# Substitutions in a nanobody designed against a PIN family toxin

The target was a putative toxin-antitoxin system toxin component of the PIN family, from Chloroflexota.

Target sequence: MRAIIDTGIFVSALIRPQGRTGAVLQALKDERFTIIYTTDILVEVIDVLGRDKFRVKYHIHPDMVAALIDLIRLRGELVIPSQKVTACRDPKDDIFLEAALEGEAEFIVSGDFDLLDMESFENIPILRVAEFLARI

Starting nanobody, numbered sequentially along the chain: QVQLVESGGGLVRTGGSLRLSCAASGSISKITLFKWYRQAPGLQREWIATILPKGNVDYASSVEGRFTGSRENEETVYLYLNNLEPEDTAVYYCEVFDVSTGKTYWGQGTQVTVSS

Predicted structure:
């Protein structure tokens, strides 16, 4: 199964590893799905998780961020989008749709209302974490 | 293309200090993630530090408090080795991950030898 994972899921997974988002990270480790990613997605993951508030408040240390990037590279498929997408209310989220289209993703997984409100993109369903975990 | 070169190794006595540098030459993106490793003869390569793009650093427990990593810019990082012990004798390597290209580069390594 091929899926796009929204950055917020990784943030939540590192903050609360025993939660449902932590189960997505465990499923990735266990090879239960293939994550589709782009260099723009990696840039966003590093930028968000590298903020001081996560290190200070949630104890997300630099090697944890690097380990996540290594896991994504190990279990994922890098794609290079050939099409620009302008579909999201927040334009920053268009990178996930671009990746989904290029990588022939079967699911887009998010907890973000702006993405979930779309319900689907190009017949690719946008799922909550619980819905995704039930299908893999 | 990126070439990654470590320097600053050498022979020092126990309790001594060294500064290692790792410099990328060529075109590298403005978002890089550096790691320092070392490998003693007959042992597996050991991770010792990670330096994030914004300069935050984390260390292996074996070197925490003695070694300090820093970032000068997107292309260059340092590793300050203090209070060196014979057990720190190894070839020290850096790795850079260029996030914008998805490519990883390794240096050739620099020898650190700590005599008693």
């Amino acid at each position: 199964m091929r899926a796009i994972i929204d950055t917020g899921i990784f943030v939540s997974a590192l903050i609360r590893p025993q939660g449902r988002t932590g189960a997505v990270l465990q499923a990735l480790k266990d090879e239960r799905f293939t994550i589709i990613y782009t260099t723009d997605i990696l840039v966003e993951v590093i930028d968000v998780l590298g903020r001081d508030k996560f290190r200070v408040k949630y104890h997300i240390h630099p090697d944890m961020v690097a380990a996540l990037i290594d896991l994504i590279r190990l279990r994922g498929e890098l794609v290079i989008p050939s099409q620009k997408v302008t579909a999201c209310r927040d334009p920053k989220d268009d990178i996930f749709l671009e990746a989904a289209l290029e990588g022939e993703a079967e699911f887009i997984v998010s907890g973000d209302f702006d993405l979930l409100d779309m319900e689907s993109f190009e017949n690719i369903p946008i799922l909550r974490v619980a819905e995704f975990l039930a299908r893999i | 293309q990126v070439q990654l070169v470590e320097s600053g190794g050498g022979l020092v006595r126990t309790g001594g200090s060294l500064r290692l540098s790792c410099a990328a030459s060529g075109s590298i993106s403005k978002i890089t993630l550096f790691k320092w490793y070392r490998q003693a003869p007959g042992l597996q390569r050991e991770w010792i530090a990670t330096i994030l793009p914004k300069g935050n650093v984390d260390y292996a427990s074996s070197v925490e408090g003695r070694f300090t990593g820093s970032r000068e810019n997107e292309e260059t990082v340092y590793l300050y080795l203090n209070n060196l012990e014979p057990e720190d004798t190894a070839v020290y390597y850096c790795e850079v991950f260029d996030v914008s290209t998805g490519k990883t580069y390794w240096g050739q390594g620099t020898q650190v030898t700590v005599s008693s």

All structures and binding effects described here came from computation, and none was measured experimentally.

## 1. Thr50 to Arg

The first variant changed Thr50 to Arg in the nanobody's CDR2. The starting design, which served as the baseline, could not be placed reliably on the target, so Thr50 had no assignable contacts. Predicted affinity decreased. The variant's placement was equally uncertain, leaving no structural explanation.

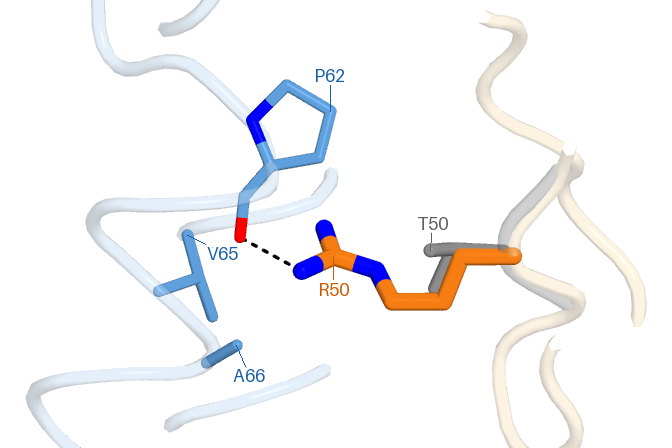
Thr50 to Arg near target Pro62, Val65 and Ala66, with the old binder overlaid on the new pose, the old side chain gray, the new one orange and target residues blue. Throughout, dashed lines are the polar contacts of just the one model drawn; the discussion ignores those that don't recur across predictions.

## 2. Asp58 to Arg

Changing Asp58 to Arg reversed a charge in CDR2, again at a residue without established partners. Predicted affinity was about the same, and the baseline was retained. Arg58 lay against target Asp63, Ala66 and Ala67 and formed a salt bridge with Asp70. Although a positive side chain suited these acidic neighbours in principle, the contacts brought no evident advantage.

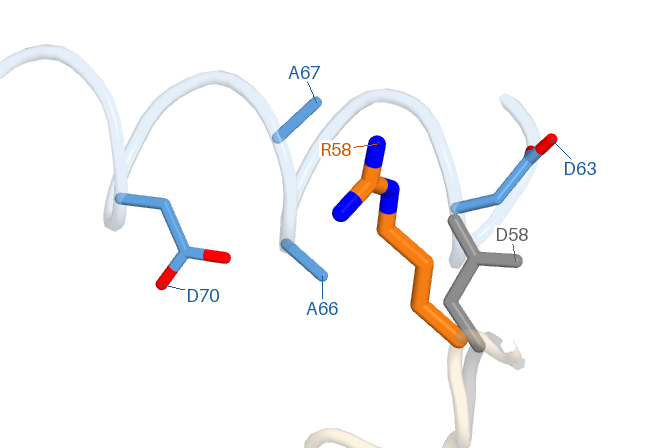
Asp58 to Arg beside target Asp63, Ala66, Ala67 and Asp70, with the old binder overlaid on the new pose.

## 3. Leu52 to Met

Leu52 to Met replaced a branched CDR2 side chain, whose contacts were still undefined, with a more flexible one. The variant scored below the baseline and was set aside. It found no dependable binding position, so the cause remained unclear.

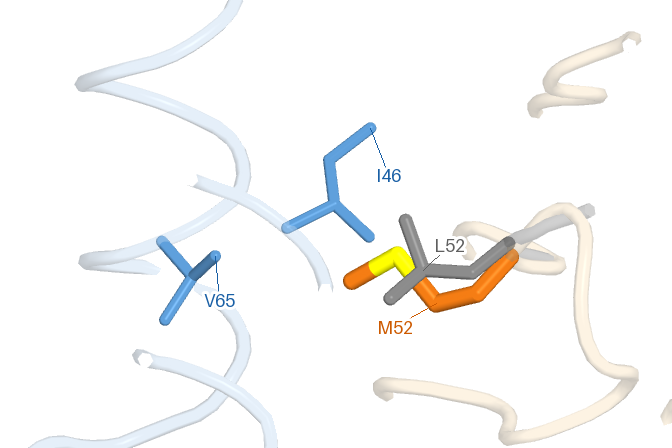
Leu52 to Met near target Ile46 and Val65, with the old binder superimposed on the new pose.

## 4. Ser100 to Thr

In CDR3, Ser100 to Thr added a methyl group to a residue with no known target partner. This variant was a poorer predicted binder and was dropped. Its orientation on the target stayed unresolved, and no contact could account for the difference.

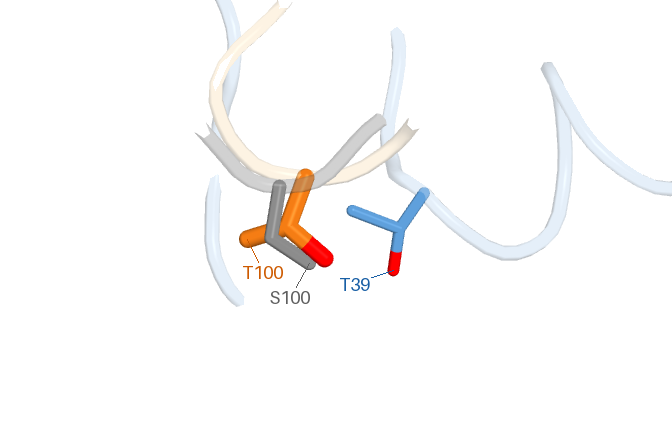
Ser100 to Thr near target Thr39, with the old binder superimposed on the new pose.

## 5. Ser100 to Arg

The same unplaced serine was next given a long, positive side chain, Ser100 to Arg. Predicted affinity increased, and the variant became the baseline. The nanobody now had a defined pose, in which Arg100 formed a salt bridge with target Asp40 and a backbone hydrogen bond to Thr39. Greater reach toward this helix may have helped, although the substitution did not separate length from charge.

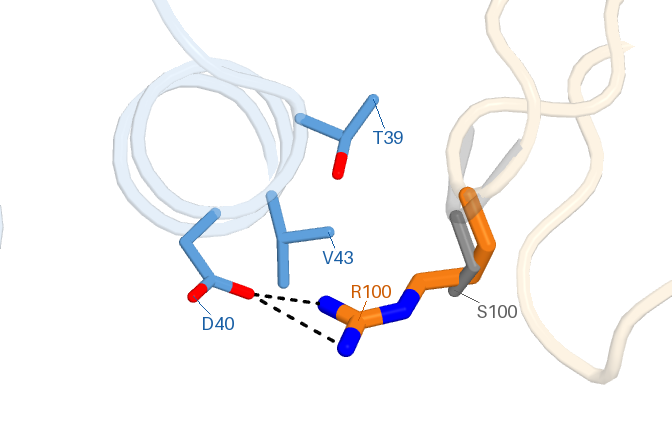
Ser100 to Arg with target Thr39, Asp40 and Val43.

## 6. Leu33 to Phe

Leu33 to Phe enlarged a CDR1 residue that had rested on target Ala66. The modelled interface deteriorated sharply, and leucine was kept. The variant no longer had a reliable pose. A rigid aromatic ring may have been too bulky so close to the target helix, though no trustworthy contacts were available to confirm this.

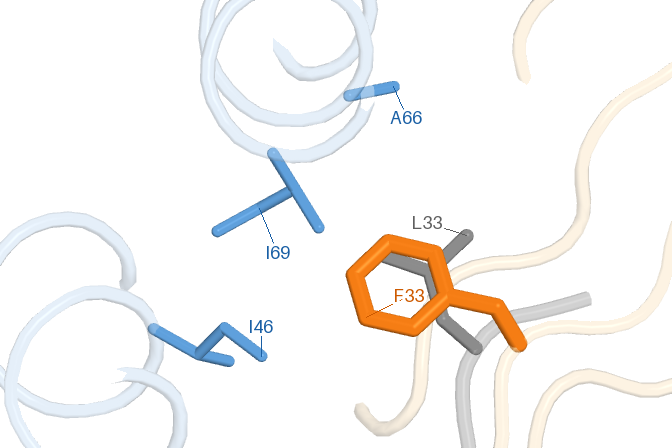
Leu33 to Phe with target Ile46, Ala66 and Ile69.

## 7. Asn56 to Leu, Val57 to Phe, Asp58 to Gly and Gly102 to Arg

This variant combined Asn56 to Leu, Val57 to Phe and Asp58 to Gly in CDR2 with Gly102 to Arg in CDR3. Asn56 had grazed target Gly50, Asp52, Arg55 and Pro62, while Val57 had brushed Pro62. Asp58 had contacted target Pro62 and Asp63, hydrogen bonding to the latter's backbone, and Gly102 had lain loosely by Thr39 and Arg73.

Predicted affinity was far lower, and the baseline stood. The defined pose disappeared. Removing polar CDR2 groups or bringing a positive charge near target Arg73 could have contributed, but no substitution could be blamed individually.

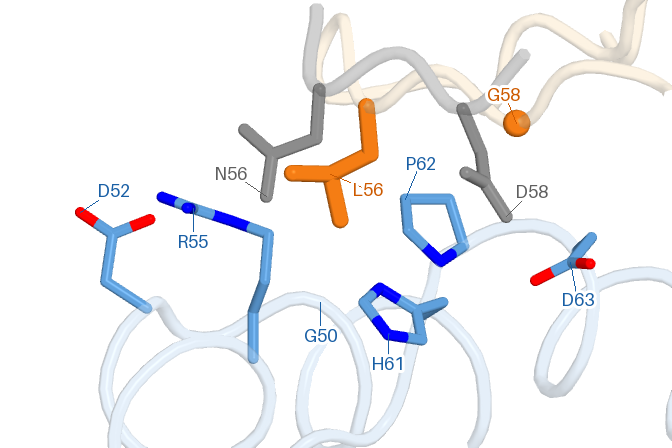
Asn56 to Leu and Asp58 to Gly with target Gly50, Asp52, Arg55, His61, Pro62 and Asp63.

## 8. Thr104 to Asp

Thr104 to Asp placed a negative charge at a CDR3 position that had hydrogen bonded to target Arg73. The variant was a better predicted binder and was carried forward. Asp104 formed a salt bridge with the same arginine, so the gain probably came from adding charge complementarity to an existing polar contact.

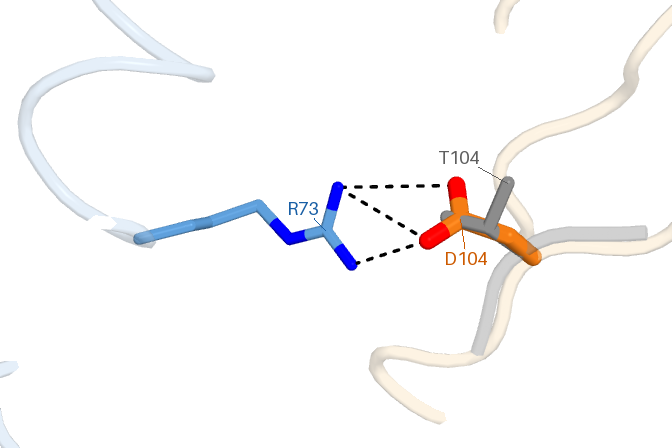
Thr104 to Asp with target Arg73.

## 9. Arg100 to Leu

Arg100 to Leu removed the side chain that paired with target Asp40 and lay along Val43, at a position whose backbone bonded to Thr39. Predicted affinity hardly changed, and arginine remained in the baseline. Leu100 only skimmed target Thr39 and Val43. The salt bridge therefore appeared dispensable in this background. A side chain larger than serine or threonine may have mattered more than charge, although leucine's sparse contacts did not explain its performance.

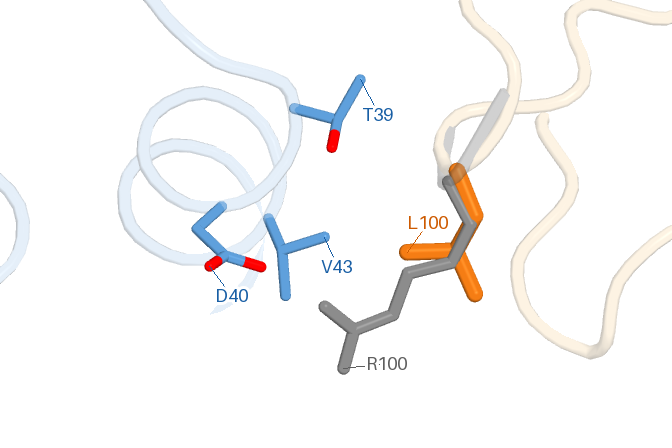
Arg100 to Leu with target Thr39, Asp40 and Val43.

## 10. Gly102 to Asn

Gly102 to Asn added an amide side chain where CDR3 had made only glancing contact with target Thr39 and Arg73. The modelled interface improved greatly, making this variant the baseline. Asn102 hydrogen bonded to target Tyr37 and Arg73 and leaned on Leu78, while nanobody Thr50 gained contact with target Asp63. A compact polar group apparently filled a site that glycine had left vacant, with hydrogen bonding partners within reach.

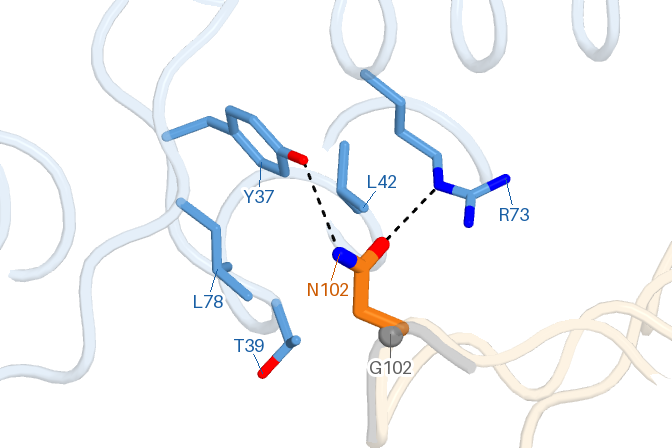
Gly102 to Asn with target Tyr37, Thr39, Leu42, Arg73 and Leu78.

## 11. Thr50 to Leu

Thr50 to Leu removed a hydroxyl from a residue that sat against target Pro62 and Asp63 and hydrogen bonded to the aspartate. Predicted affinity decreased, so threonine stayed.

Leu50 touched target Pro62, Asp63 and Ala66 but could not form the hydrogen bond. Nanobody Leu33 and Trp47 lost contact with target Ala66 and Asp63, respectively, and nanobody Asn56 lost its bond to target Asp52. Nanobody Asp58 also came close to the like charge of target Asp63. The larger side chain seemed to disturb the surrounding fit.

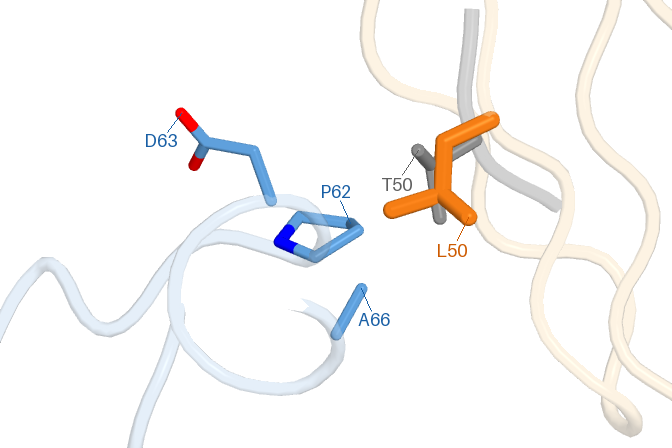
Thr50 to Leu with target Pro62, Asp63 and Ala66.

## 12. Ile31 to Pro, Lys54 to Asn, Val57 to Thr and Arg100 to Lys

Ile31 to Pro, Lys54 to Asn, Val57 to Thr and Arg100 to Lys together altered every CDR. Ile31 and Arg100 had both contacted target Val43. Lys54 and Arg100 had formed salt bridges with target Asp47 and Asp40, respectively, and Val57 had just reached Pro62. The variant scored above the baseline and replaced it.

Pro31 and Thr57 kept their predecessors' contacts, whereas Asn54 exchanged the salt bridge for a hydrogen bond to the backbone of target Gly50. Lys100 retained target Asp40 and Val43 and bonded through its backbone to Thr39. Nanobody Leu52 gained contact with target Gly50, although nanobody Asn102 lost its bond to target Tyr37. A closer fit around Gly50 may have helped, but the gain belonged to the combination.

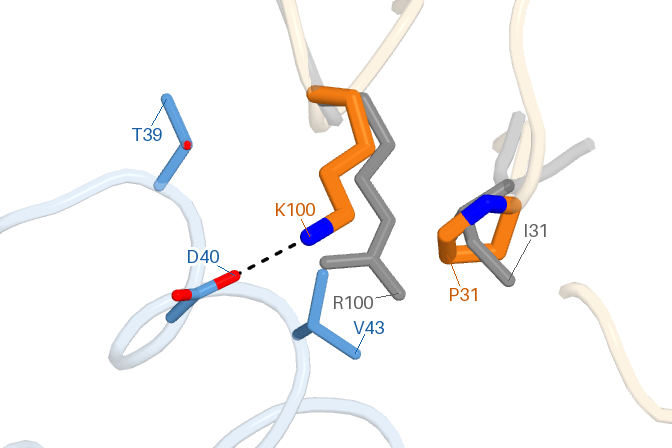
Arg100 to Lys and Ile31 to Pro with target Thr39, Asp40 and Val43.

## 13. Leu52 to Phe

Leu52 to Phe put an aromatic ring where leucine had nestled against target Gly50 and Pro62. Predicted affinity was lower, and the substitution was not retained.

Phe52 contacted target Leu49 and Gly50. Nanobody Leu33 moved from target Ala66 to Ile46, and nanobody Thr50 lost both its Pro62 contact and its bond to Asp63. New contacts from nanobody Lys35 and Trp47 evidently did not compensate. Together with the methionine variant, this suggested that leucine's shape mattered more than hydrophobicity alone.

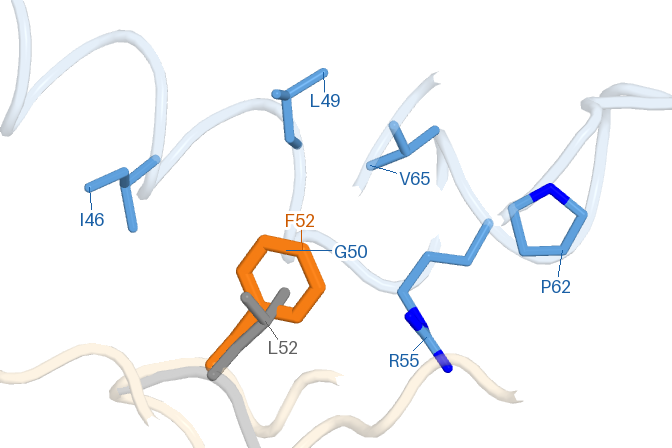
Leu52 to Phe with target Ile46, Leu49, Gly50, Arg55, Pro62 and Val65.

## 14. Leu52 to Trp, Phe97 to Leu, Lys100 to Arg and Thr101 to Gly

Leu52 to Trp was combined with Phe97 to Leu, Lys100 to Arg and Thr101 to Gly. Leu52 had touched target Gly50 and Pro62, and Phe97 had covered Leu42, Ile69 and Arg73. Lys100 had engaged target Thr39, Asp40 and Val43, while Thr101 had no persistent partner. This variant was a much poorer predicted binder and was discarded.

The pose shifted. Trp52 spread over target Ile46, Leu49, Gly50, Arg55, Pro62 and Val65, but Leu97 retained only Ile69, Arg100 merely brushed Thr39 and Leu78, and Gly101 remained unengaged. Nanobody Lys35 also lost its salt bridge with target Asp70. Added bulk in CDR2 and reduced bulk in CDR3 may jointly have unseated the nanobody.

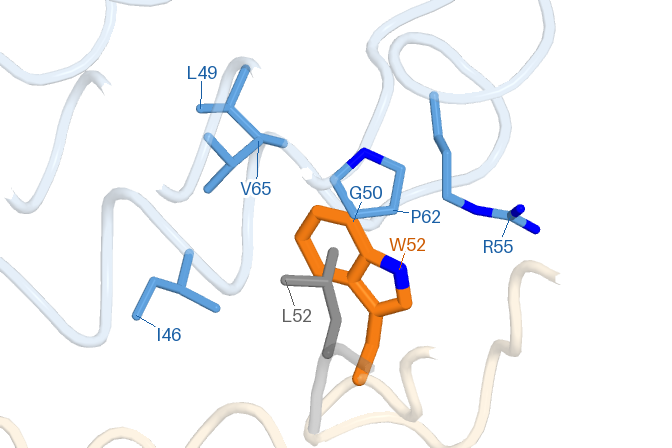
Leu52 to Trp with target Ile46, Leu49, Gly50, Arg55, Pro62 and Val65.

## 15. Thr50 to Gln

Thr50 to Gln lengthened, but kept polar, the residue that contacted target Pro62 and hydrogen bonded to Asp63. The variant scored below the baseline, which was kept.

Gln50 rested on target Ala66 instead. Nanobody Thr57 gained a backbone bond to target Arg55, but nanobody Leu52, Asp58 and Lys100 lost interactions with target Gly50, Asp63 and Thr39, respectively. Since arginine, leucine and glutamine all lowered predicted affinity, position 50 probably needed a short side chain.

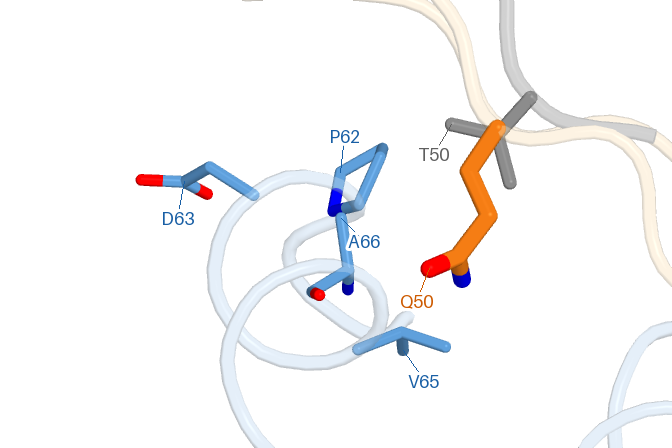
Thr50 to Gln with target Pro62, Asp63, Val65 and Ala66.

## 16. Ser29 to Gly, Leu52 to Trp, Lys100 to Arg and Asn102 to Asp

This variant carried Ser29 to Gly, Leu52 to Trp, Lys100 to Arg and Asn102 to Asp. Ser29 had no lasting target contact. Leu52 had met target Gly50 and Pro62, Lys100 had engaged Thr39, Asp40 and Val43, and Asn102 had bonded to Arg73 and touched Leu78. Predicted affinity decreased steeply, leaving the baseline unchanged.

Gly29 stayed free, and Trp52 contacted target Ile46, Leu49, Gly50 and Val65. Arg100 lost the bond to target Thr39, while Asp102 added a salt bridge with Arg73 and a hydrogen bond to Tyr37. As with Phe52, nanobody Leu33 left target Ala66 and nanobody Thr50 lost its hold on Pro62 and Asp63. That resemblance implicated the tryptophan without isolating its effect.

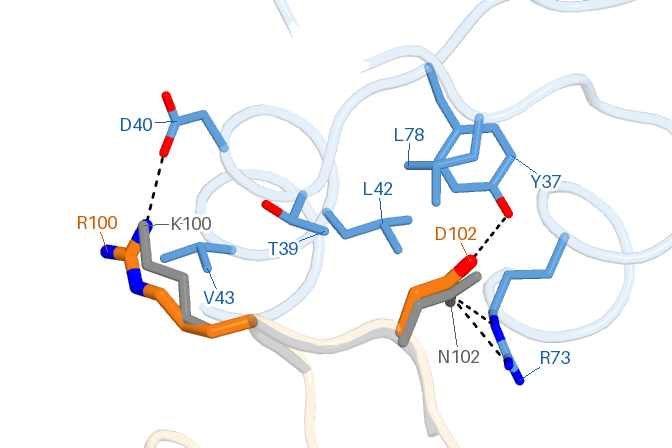
Asn102 to Asp and Lys100 to Arg with target Tyr37, Thr39, Asp40, Leu42, Val43, Arg73 and Leu78.

## 17. Asn102 to Asp

Asn102 to Asp was then tested alone. The asparagine had touched target Leu78 and bonded to Arg73 through both backbone and side chain. Predicted affinity was essentially unchanged, and asparagine was retained.

Asp102 kept the backbone bond and the Leu78 contact, formed a salt bridge with target Arg73 and bonded to Tyr37. With nanobody Asp104 already paired to that arginine, another negative charge may have added little. The preceding variant's decline thus probably involved its other substitutions.

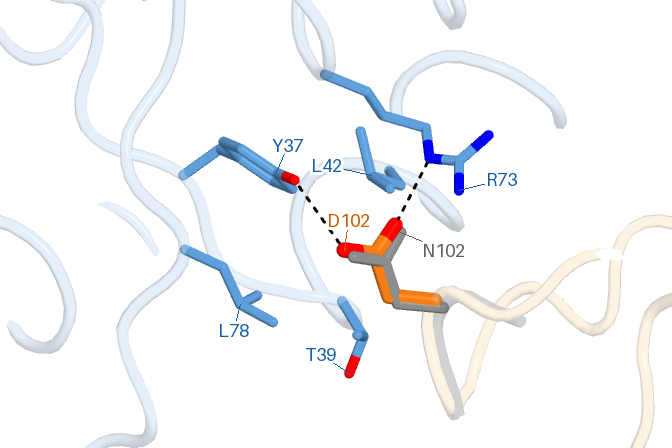
Asn102 to Asp with target Tyr37, Thr39, Leu42, Arg73 and Leu78.

## The resulting design and the preferences of the target

Variant 12 was the best overall, with a confidently modelled interface and far higher predicted affinity than the start. It carried Ile31 to Pro, Lys54 to Asn, Val57 to Thr, Ser100 to Lys, Gly102 to Asn and Thr104 to Asp.

Final sequence: QVQLVESGGGLVRTGGSLRLSCAASGSISKPTLFKWYRQAPGLQREWIATILPNGNTDYASSVEGRFTGSRENEETVYLYLNNLEPEDTAVYYCEVFDVKTNKDYWGQGTQVTVSS

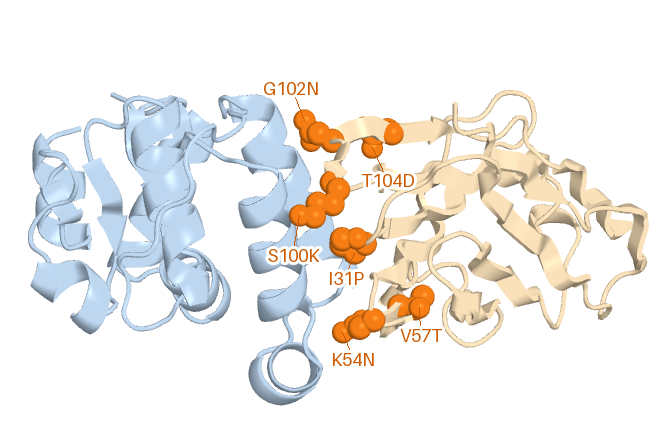
The whole final complex, with the target pale blue, the binder pale orange and side chains differing from the start as orange spheres.

In CDR3, the predictions favored polar partners for target Arg73: asparagine or aspartate at position 102 and aspartate at 104. Position 100 accepted lysine or arginine opposite target Asp40, but also leucine, so size seemed more important than charge. Nanobody Phe97 and Val99 covered the hydrophobic surface formed by target Leu42, Val43, Ile46 and Ile69, although neither was varied alone.

Elsewhere, the predictions favored modest side chains: threonine at 50 to bond with target Asp63, leucine at 52 against Gly50 and Pro62, and leucine at 33 against Ala66. Nanobody Lys35 paired with target Asp70, while nanobody Asn54, Asn56 and Asp58 bonded to the target backbone, though the individual value of these contacts was not established. The substitutions to avoid were longer residues at 50, methionine or aromatic rings at 52, and phenylalanine at 33. Where the pose could be resolved, added bulk at 50 or 52 displaced neighbouring contacts, and predicted affinity fell.